# Reading an antibody interface on a bacterial HEAT repeat protein

The target is a bacterial HEAT repeat domain-containing protein, or possibly one domain of it. Its binding site spans several helices and their adjoining loops.

Target sequence: MLFGSKEGKIASLIKKGKWEVLSKKYLNADSDTKIILARECAKANDPGVNSLLSTLLRDPDPKVQMEAVKALAVTGKDHEVAQLQWLLEHVPDNNQELKEAIEHAIGNCRGRR

The binder is an antibody Fv with a heavy chain (HC) and a light chain (LC). Numbering is sequential along each chain, and residues without a chain label belong to the target.

Starting design: VH: QVQLVQSGAEVKKPGASVKVSCKASGYTFTEYAINWVRQAPGQGLEWMGEISPKSGKTYYDEKFQGRVTMTRDTSISTAYMELSRLRSDDTAVYYCAREYPWYSIGFDYWGQGTTVTVSS VL: DIQMTQSPSFLSASVGDRVTITCRASQSIGYFLAWYQQKPEKAPKRLIYKAHFYTSGVPSRFSGSGSGTEFTLTISSLQPEDFATYYCQQEANLPLTFGQGTKLEIK

The predicted pose of the binder on its target:
């Protein structure tokens, strides 16, 4: 990632565990920024990202929802299964791609500590 | 401007049923969930359940399962909550409130409340 | 079910005081927390959602903080119109649940 980029700034805040700063700056940002947040969370080895990702599951933009689901497939644990199940019940029937991604993420998260 | 207008106060005897209406205006009715919350005199807020106006799908708190029915009529943008086999401890103000179903942004708009009194 | 416990249940304070209300969840709810203000005989009014985001028009003296299991609502300089009952609500899992409320009285 380029130094000074949005990706770099988010990655630095994640590494430092600055969860409240991340939430206040990015959870209500534009969709492109929230997609970047989800992708940087997916690279982290810190369970603190899972609260941010769980919040992004309920973003109004389905592209943000999809990126949060993909990230939780990597970082999510048994605790996040309920949040993914909630989203699965609210996805429109015609968005089969998102439903399949959620089911895959649930499978990855179950039993993970 | 978003508005939720509820039906008027009701006085009921134990064992009866009550049906409260909630008419929505100022937004696309099918895009938001309608939640029902009650508050007994001097007590806190108690969530009863929700309905998706688009699908009609409902979720009820276990406490009310079997006694509550939530419905809607999308042609007149109105949600309904019916509580049966009323008891004196069902005396409360009943609120409808809307929530965007994809996000937990809280209940951004509330109806004015409907007082239901259950007494012999 | 996720239990929400507010502290204190009652609070008496003077105009100008800094007031803090705490809300604790029985399990992690991430950022899925809302705060409501309710005045007598009125419907609740949302102050805060997603723990840190404000309803339009909420005075700047109100602030929310926290994530996971512990959350606070702070009023930095109490005003007479802030006399009300405050509720937290989790939105992470069904059934949705409220704290028992904090009644704020002016001395």
């Amino acid at each position: 990632m380029l130094f000074g980029s949005k990706e770099g700034k988010i990655a630095s805040l994640i590494k430092k565990g600055k969860w409240e700063v991340l939430s206040k700056k990015y959870l209500n940002a534009d969709s492109d920024t929230k997609i970047i947040l989800a992708r940087e969370c997916a690279k982290a080895n810190d369970p603190g990202v899972n609260s941010l990702l769980s919040t992004l599951l309920r973003d109004p933009d389905p592209k943000v929802q999809m990126e949060a689901v993909k990230a939780l497939a990597v970082t999510g644990k048994d605790h996040e299964v309920a949040q993914l199940q909630w989203l699965l019940e609210h996805v429109p029937d015609n968005n089969q791609e998102l439903k399949e991604a959620i089911e895959h993420a649930i499978g990855n998260c179950r039993g993970r500590r | 401007q978003v508005q939720l207008v509820q039906s008027g106060a009701e006085v009921k005897k134990p064992g009866a049923s009550v049906k409260v209406s909630c008419k929505a205006s100022g937004y696309t009715f099918t895009e938001y969930a309608i939640n029902w919350v009650r508050q007994a005199p001097g007590q806190g807020l108690e969530w009863m359940g929700e309905i998706s106006p688009k699908s009609g799908k409902t979720y009820y708190d276990e406490k009310f399962q079997g006694r509550v029915t939530m419905t809607r009529d999308t042609s007149i943008s109105t949600a309904y909550m019916e509580l049966s086999r009323l008891r004196s401890d069902d005396t409360a103000v009943y609120y409808c409130a809307r929530e965007y179903p994809w996000y937990s942004i809280g209940f951004d708009y509330w109806g004015q409340g409907t007082t239901v009194t259950v007494s012999s | 079910d996720i239990q929400m416990t507010q502290s204190p249940s009652f609070l008496s304070a003077s105009v100008g005081d800094r007031v803090t209300i705490t809300c604790r969840a029985s399990q992690s709810i991430g950022y899925f927390l809302a705060w409501y203000q309710q005045k007598p005989e009125k419907a609740p009014k949302r102050l805060i959602y997603k723990a840190h985001f404000y309803t339009s028009g909420v005075p700047s003296r109100f602030s929310g903080s926290g994530s996971g299991t512990e959350f606070t609502l702070t009023i930095s300089s109490l005003q007479p119109e802030d006399f009300a009952t405050y509720y937290c609500q989790q939105e992470a899992n069904l059934p949705l649940t409220f704290g028992q409320g904090t009644k704020l009285e002016i001395k």

Every structure and binding effect described here is computed, and none has been measured.

At the start, HC Trp102 rests against Gln65, Leu87 and His90, while the first light-chain binding loop covers the surface around Leu52 and Thr55. The second lies along the stretch from Glu20 to Asn28. Each step modifies the working design, meaning the best so far, and we keep a variant only if its predicted binding improves.

## 1. HC unchanged, LC position 50

The binder is changed by replacing LC lysine 50 with histidine. What follows for predicted binding is impairment.

LC Lys50 hydrogen-bonds to Asn28. Histidine is shorter and usually neutral, so it may be unable to reproduce that bond. The variant cannot be placed reliably on the target, which leaves its contacts unknown.

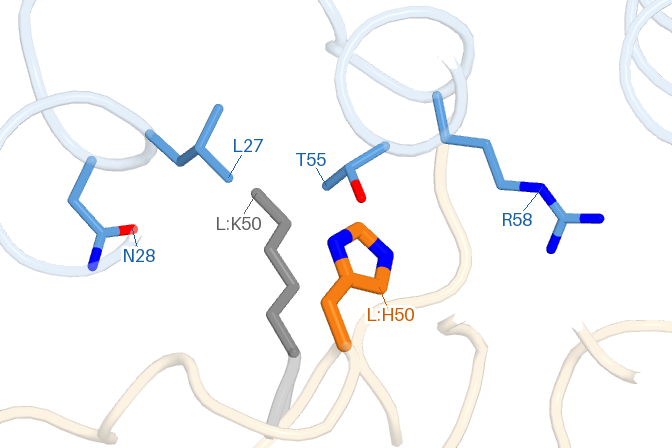
LC lysine 50 to histidine, with the old side chain gray, the new one orange, and target residues Leu27, Asn28, Thr55 and Arg58 blue. Throughout, dashed lines are the polar contacts of just the one model drawn; the discussion ignores those that don't recur across predictions.

## 2. HC position 59 and LC position 52

With HC tyrosine 59 to asparagine and LC histidine 52 to proline, the modelled complex is likely looser than with the working design.

HC Tyr59 hydrogen-bonds to Glu89, while LC His52 bonds to Ser23 and lies against Glu20 and Lys24. Asparagine has less reach than tyrosine, and proline offers no side-chain hydrogen bond. Either could matter, but the variant's position is too uncertain to tell.

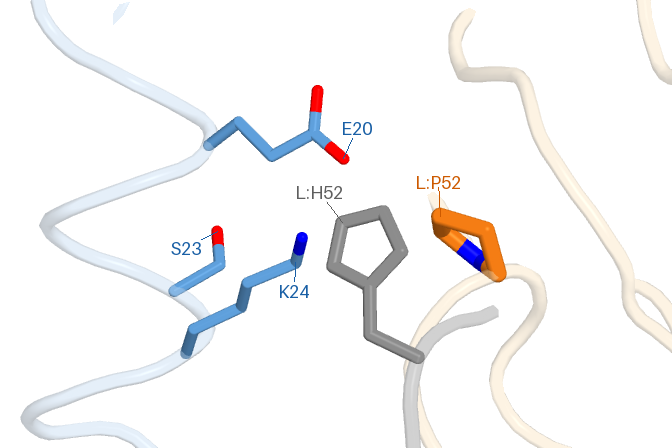
LC histidine 52 to proline, beside Glu20, Ser23 and Lys24.

## 3. LC positions 31 and 32

Versus the working design, the variant with LC tyrosine 31 to histidine and LC phenylalanine 32 to leucine is predicted to be the weaker binder.

LC Tyr31 covers Ser23, Leu27, Ser51 and Leu52, and LC Phe32 covers Ser54, Thr55 and Arg58. No dependable arrangement emerges for the variant. Smaller side chains may fill this surface less well, though we cannot divide the loss between them.

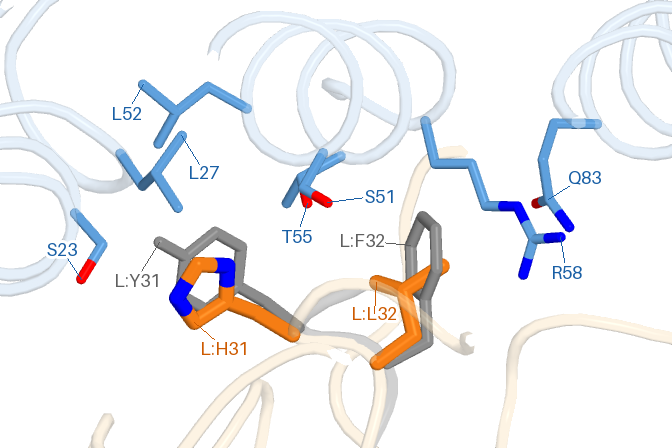
LC tyrosine 31 to histidine and LC phenylalanine 32 to leucine, overlaid on the earlier pose near Leu27, Leu52, Thr55 and Arg58.

## 4. LC position 53

The replacement here is LC phenylalanine 53 to histidine, and the computed effect on binding is impairment.

The phenyl ring sits against Asn28. Histidine is also flat but is smaller and more polar, so the result suggests that a nonpolar face suits this spot. We have no trustworthy structure of the variant to check that idea.

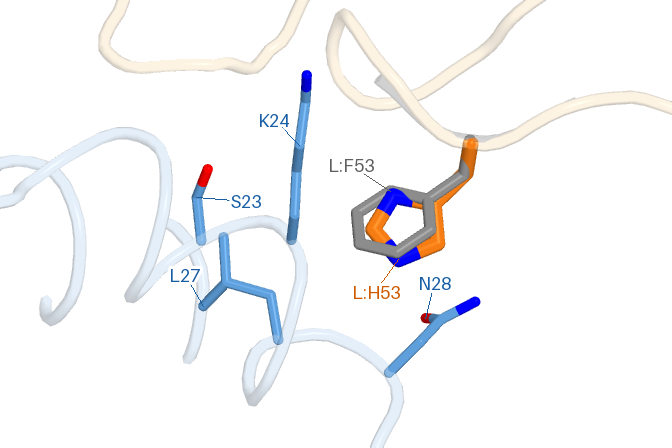
LC phenylalanine 53 to histidine, overlaid on the earlier pose with Ser23, Lys24, Leu27 and Asn28.

## 5. HC position 102 and LC position 31

The complex bearing HC tryptophan 102 to glycine and LC tyrosine 31 to phenylalanine is expected to be looser than that of the working design.

Glycine removes the whole ring system that meets Gln65, Leu87 and His90, whereas phenylalanine removes only a hydroxyl. The larger deletion is the natural suspect, but the two arrive together and the variant's binding geometry is unresolved.

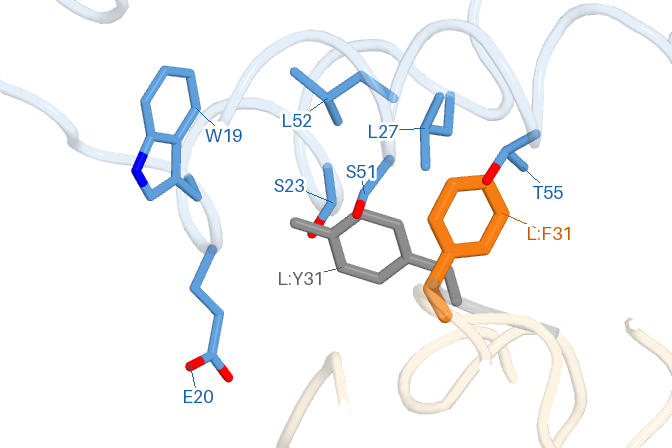
LC tyrosine 31 to phenylalanine, overlaid on the earlier pose near Trp19, Ser23, Leu27 and Leu52.

## 6. HC position 33 and LC position 94

Versus the working design, the variant with HC alanine 33 to tyrosine and LC leucine 94 to arginine is predicted to be much the stronger binder.

Neither original residue has a consistent target contact. Now HC Tyr33 hydrogen-bonds to His90, and LC Arg94 forms a salt bridge with Glu89: longer side chains with polar ends reach neighbouring residues on one helix. HC Trp102 also gains contact with Asp59, and HC Tyr103 makes a backbone-to-backbone hydrogen bond with Arg58. The credit belongs to the pair, and both replacements enter the working design.

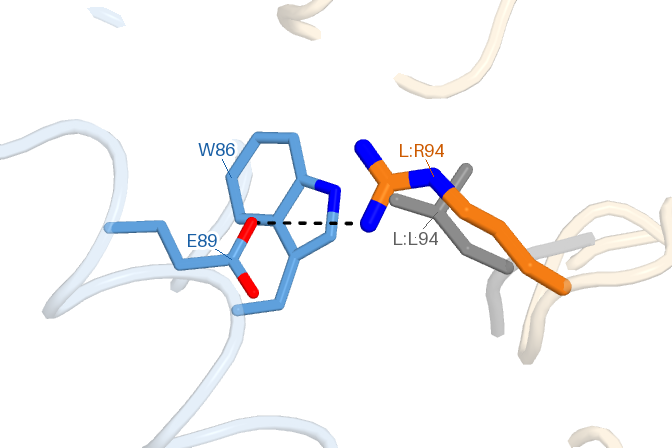
LC leucine 94 to arginine, with Trp86 and Glu89.

## 7. LC positions 32 and 53

We change LC phenylalanine 32 to leucine and LC phenylalanine 53 to glutamine. What follows for predicted binding is a large impairment.

LC Leu32 keeps Thr55 and Arg58 but loses the ring's contacts with Ser54 and Gln83. Hydrogen bonds to Gln83 from LC Asn93 and the LC Ala92 backbone also disappear. LC Gln53 gains a hydrogen bond to Asn28 but gives up Leu27. The new bond apparently cannot repay these losses.

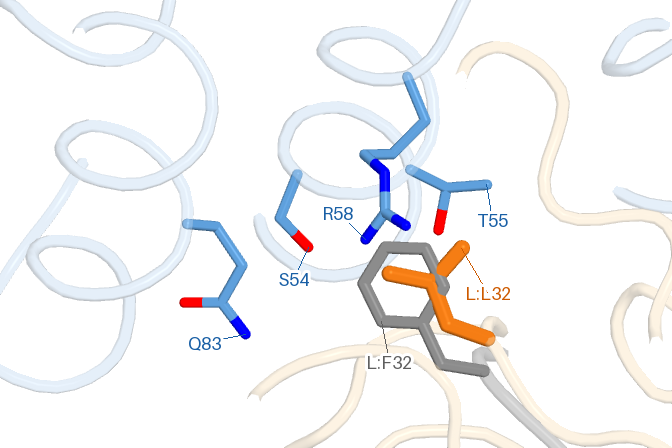
LC phenylalanine 32 to leucine, with Ser54, Thr55, Arg58 and Gln83.

## 8. LC position 49

With LC tyrosine 49 to arginine, the modelled complex is likely far looser than with the working design.

This framework tyrosine only grazes Asn28, whereas arginine hydrogen-bonds to it. LC Lys50 gains contact with Thr55, and LC His52 loses Glu20. These changes do not explain so large a drop. One possibility is that another positive charge beside LC Lys50 is costly.

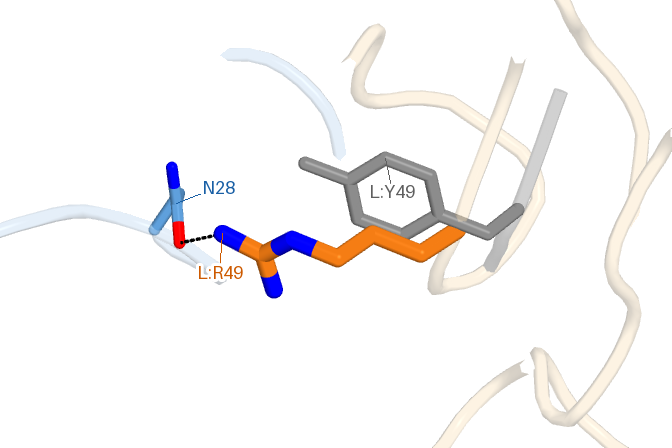
LC tyrosine 49 to arginine, beside Asn28.

## 9. HC position 102

Versus the working design, the HC tryptophan 102 to alanine variant is predicted to be a far weaker binder.

The tryptophan spans Arg58, Asp59, Pro60, Gln65, Trp86, Leu87 and His90. Alanine retains only His90. The binder shifts, losing the hydrogen bonds from the HC Tyr103 backbone to Arg58 and from LC Lys50 to Asn28. Because a single replacement disturbs both chains, we infer that the broad indole ring anchors the whole Fv.

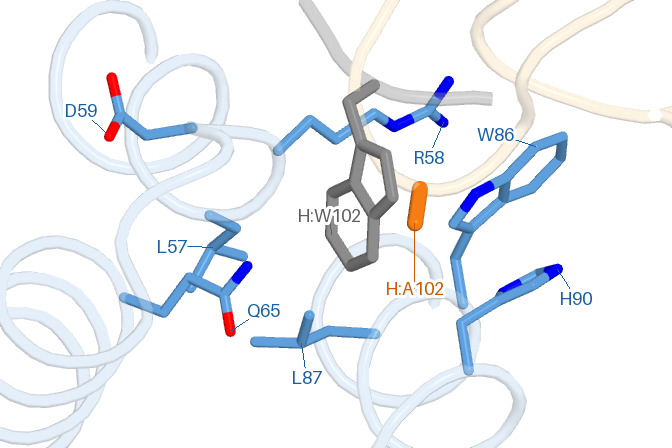
HC tryptophan 102 to alanine, among Arg58, Asp59, Gln65, Trp86, Leu87 and His90.

## 10. HC position 101 and LC position 31

The binder receives HC proline 101 to methionine and LC tyrosine 31 to aspartate. The computed consequence for binding is severe impairment.

HC Pro101 only brushes Trp86 and His90, but it may shape the loop carrying HC Trp102. LC Tyr31, which at this stage also hydrogen-bonds to the Trp19 backbone, gives way to a charge that seems ill suited to Leu27 and Leu52. Without a credible model of the complex, both explanations stay open.

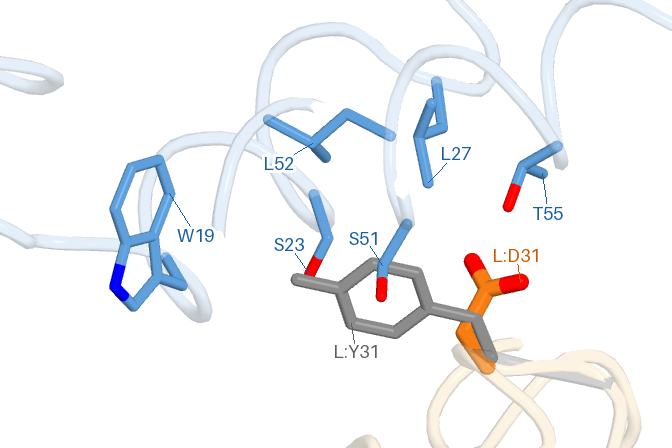
LC tyrosine 31 to aspartate, overlaid on the earlier pose near Trp19, Ser23, Leu27 and Leu52.

## 11. HC position 52

With HC serine 52 to arginine, the complex is expected to be about as tight as with the working design.

Serine has no lasting contact, while arginine forms a salt bridge with Glu89. That glutamate already has LC Arg94 as a partner, so a further bridge may only offset the cost of ordering and dehydrating a long side chain. We keep the serine.

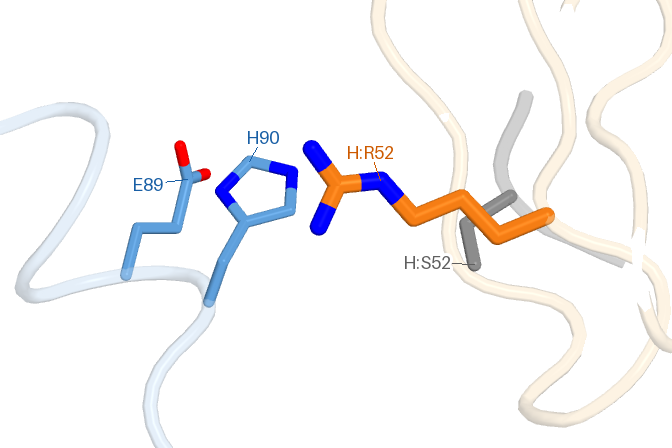
HC serine 52 to arginine, with Glu89 and His90.

## 12. HC position 103 and LC position 53

Versus the working design, the variant with HC tyrosine 103 to aspartate and LC phenylalanine 53 to tyrosine is predicted to bind much more weakly.

HC Tyr103 leans on Pro60 and bonds to Arg58 through its backbone, while LC Phe53 meets Leu27 and Asn28. Aspartate might be repelled by Asp59, or the added hydroxyl might fit poorly. The variant's placement is uncertain, so we cannot choose between these ideas.

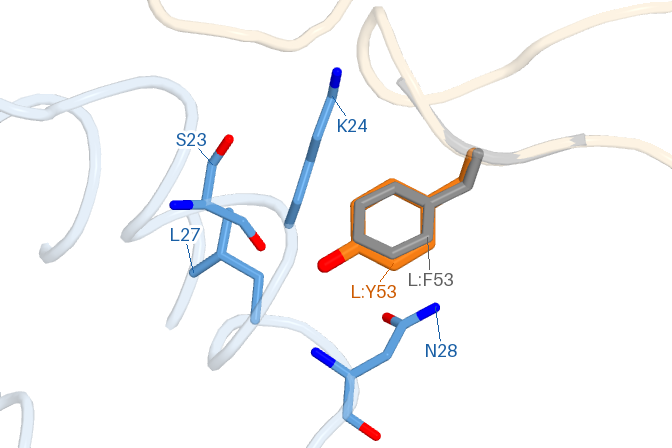
LC phenylalanine 53 to tyrosine, overlaid on the earlier pose with Ser23, Lys24, Leu27 and Asn28.

## 13. HC position 103

We change HC tyrosine 103 to glycine. What follows for predicted binding is enhancement.

The Pro60 contact goes, but the backbone hydrogen bond with Arg58 survives, since it needs no side chain. LC Lys50 gains a hydrogen bond to the Leu27 backbone and contact with Thr55. Removing bulk without adding charge may let the Fv settle more comfortably. HC Gly103 joins the working design.

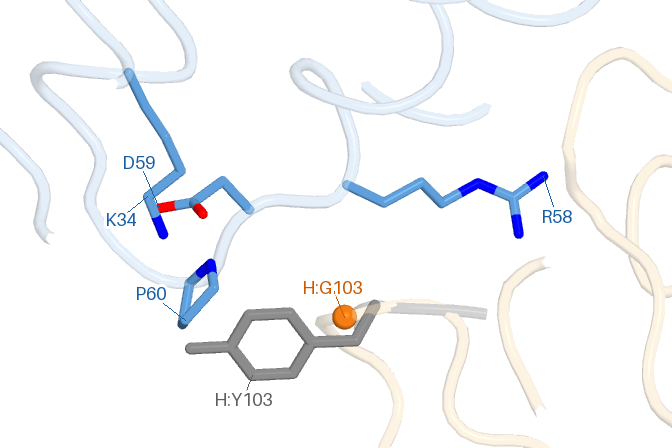
HC tyrosine 103 to glycine, with Lys34, Arg58, Asp59 and Pro60.

## 14. LC position 31

With LC tyrosine 31 to glycine, the modelled complex is likely far looser than with the working design.

Glycine has no side chain to lay across Ser23, Leu27, Ser51 and Leu52, and no reliable binding arrangement is found. With this position changed alone, we can infer that covering the leucine patch matters. Compare step 13: the same replacement has opposite effects in different surroundings.

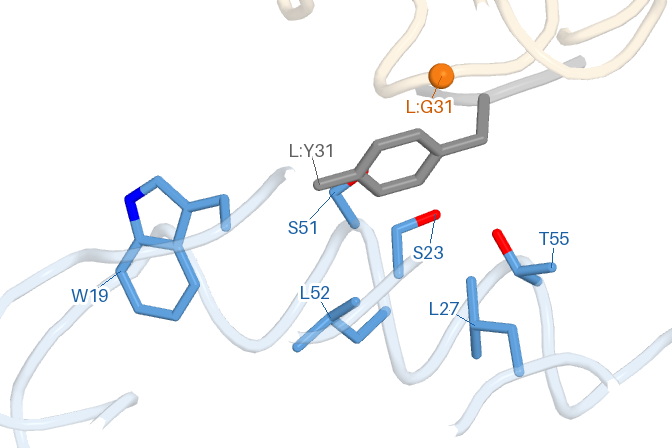
LC tyrosine 31 to glycine, near Ser23, Leu27, Ser51 and Leu52.

## 15. LC position 54

Versus the working design, the LC tyrosine 54 to leucine variant is predicted to be the stronger binder.

Neither residue stays in contact with the target, so contacts do not explain the gain. An indirect effect on the loop carrying LC His52 and LC Phe53 is possible. We carry LC Leu54 forward.

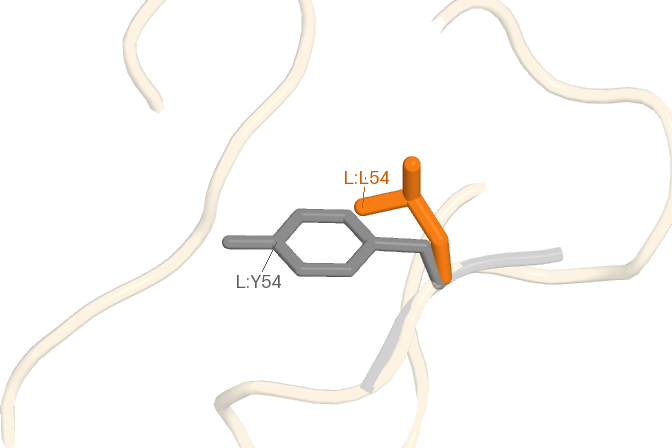
LC tyrosine 54 to leucine, with no target residue near enough to draw.

## 16. HC positions 33 and 102

The replacements are HC tyrosine 33 to asparagine and HC tryptophan 102 to arginine. The expected effect on binding is impairment.

HC Tyr33 both bonds to and rests against His90, which asparagine scarcely reaches. HC Arg102 merely skims Arg58, Asp59, Pro60 and Gln65, and loses the tryptophan's contacts with Trp86, Leu87 and His90. The LC Ser28 backbone also loses its hydrogen bond to His79. Length seems a poor substitute for a broad ring, although either replacement may contribute.

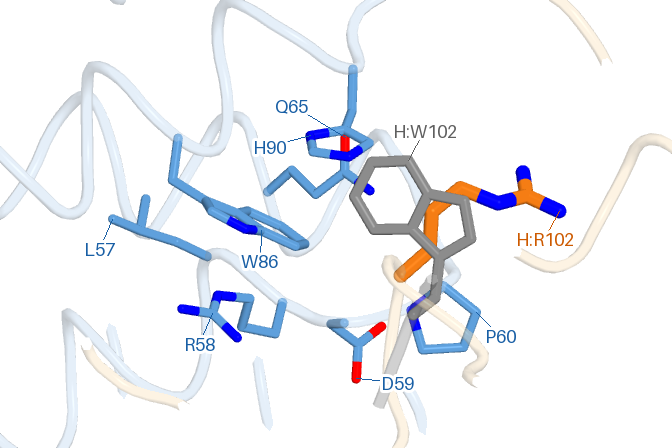
HC tryptophan 102 to arginine, among Arg58, Asp59, Pro60, Gln65, Trp86 and His90.

## 17. LC position 32

The complex bearing LC phenylalanine 32 to tryptophan is computed to be much looser than that of the working design.

Tryptophan keeps Thr55 and Arg58 but loses Ser54 and Gln83, just as leucine does in step 7. When both a larger and a smaller side chain lose the same contacts, shape probably matters more than hydrophobic bulk.

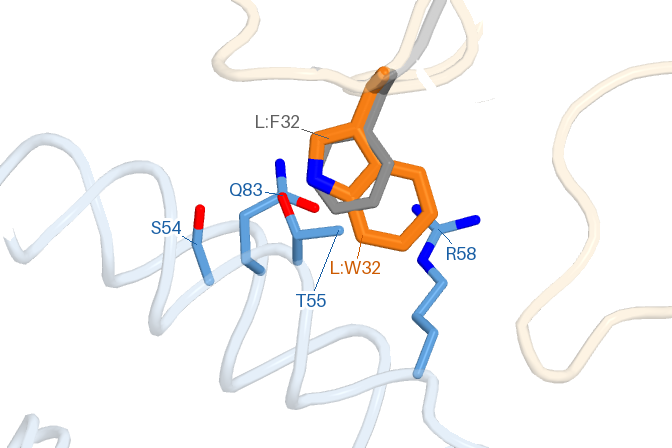
LC phenylalanine 32 to tryptophan, with Ser54, Thr55, Arg58 and Gln83.

## 18. LC position 94

Versus the working design, the LC arginine 94 to histidine variant is predicted to be the weaker binder.

The salt bridge with Glu89 disappears, and histidine makes no persistent contact in its place. Like the original leucine, it presumably lacks the necessary reach and charge. We keep the arginine.

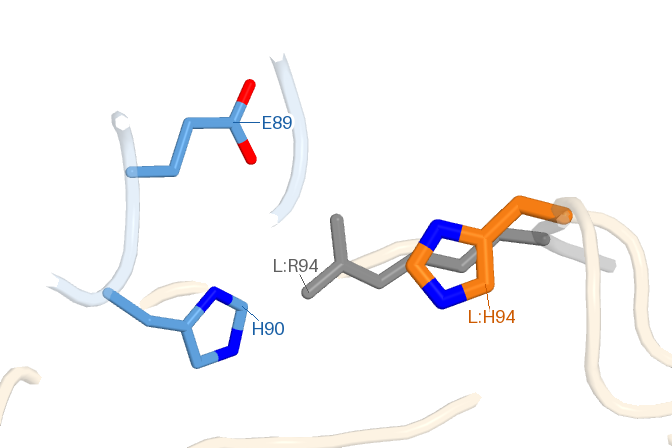
LC arginine 94 to histidine, with Glu89 and His90.

## The resulting design

The best design overall comes from step 15. It carries HC alanine 33 to tyrosine, HC tyrosine 103 to glycine, LC tyrosine 54 to leucine and LC leucine 94 to arginine. Its interface is modelled with confidence, and its predicted binding is far better than that of the starting design.

Final sequence: VH: QVQLVQSGAEVKKPGASVKVSCKASGYTFTEYYINWVRQAPGQGLEWMGEISPKSGKTYYDEKFQGRVTMTRDTSISTAYMELSRLRSDDTAVYYCAREYPWGSIGFDYWGQGTTVTVSS VL: DIQMTQSPSFLSASVGDRVTITCRASQSIGYFLAWYQQKPEKAPKRLIYKAHFLTSGVPSRFSGSGSGTEFTLTISSLQPEDFATYYCQQEANRPLTFGQGTKLEIK

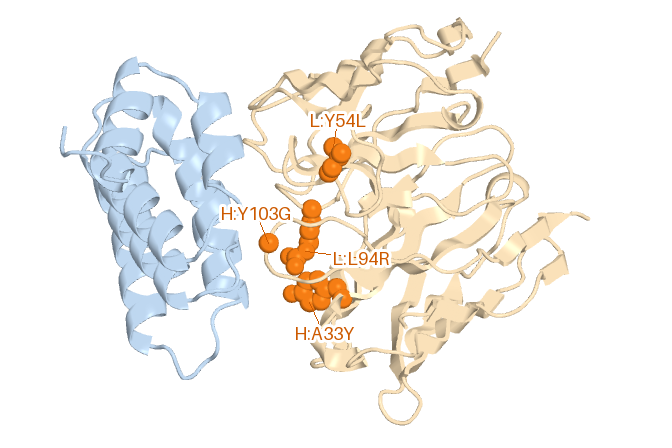
The whole final complex, with the target pale blue, the binder pale orange, and side chains that differ from the start as orange spheres.

## What this target wants

The predictions favor well-fitted aromatic side chains at the core of the interface: HC Trp102 between the Asp59 loop and the Trp86 helix, LC Tyr31 over Leu27 and Leu52, and LC Phe32 against Ser54, Thr55, Arg58 and Gln83.

Around that core, they favor a long positive side chain at LC 94 for Glu89, along with HC Tyr33 for His90, although that tyrosine is never tested alone. Near Asn28 they favor keeping LC Lys50, the nonpolar ring of LC Phe53, and LC Tyr49, which hydrogen-bonds to Asn28 in the final model. Arg58 takes hydrogen bonds from the backbones of LC Glu91, LC Ala92 and HC 103, where glycine is preferred to tyrosine. Leucine is preferred at LC 54, for reasons that remain unclear.

The predictions argue against stripping HC Trp102 or LC Tyr31 of their rings, enlarging LC Phe32, placing arginine at LC 49, or using histidine at LC 50, 53 or 94. They also caution against adding a hydrogen bond or salt bridge for its own sake, since a new polar contact can leave predicted binding unchanged or accompany a large loss.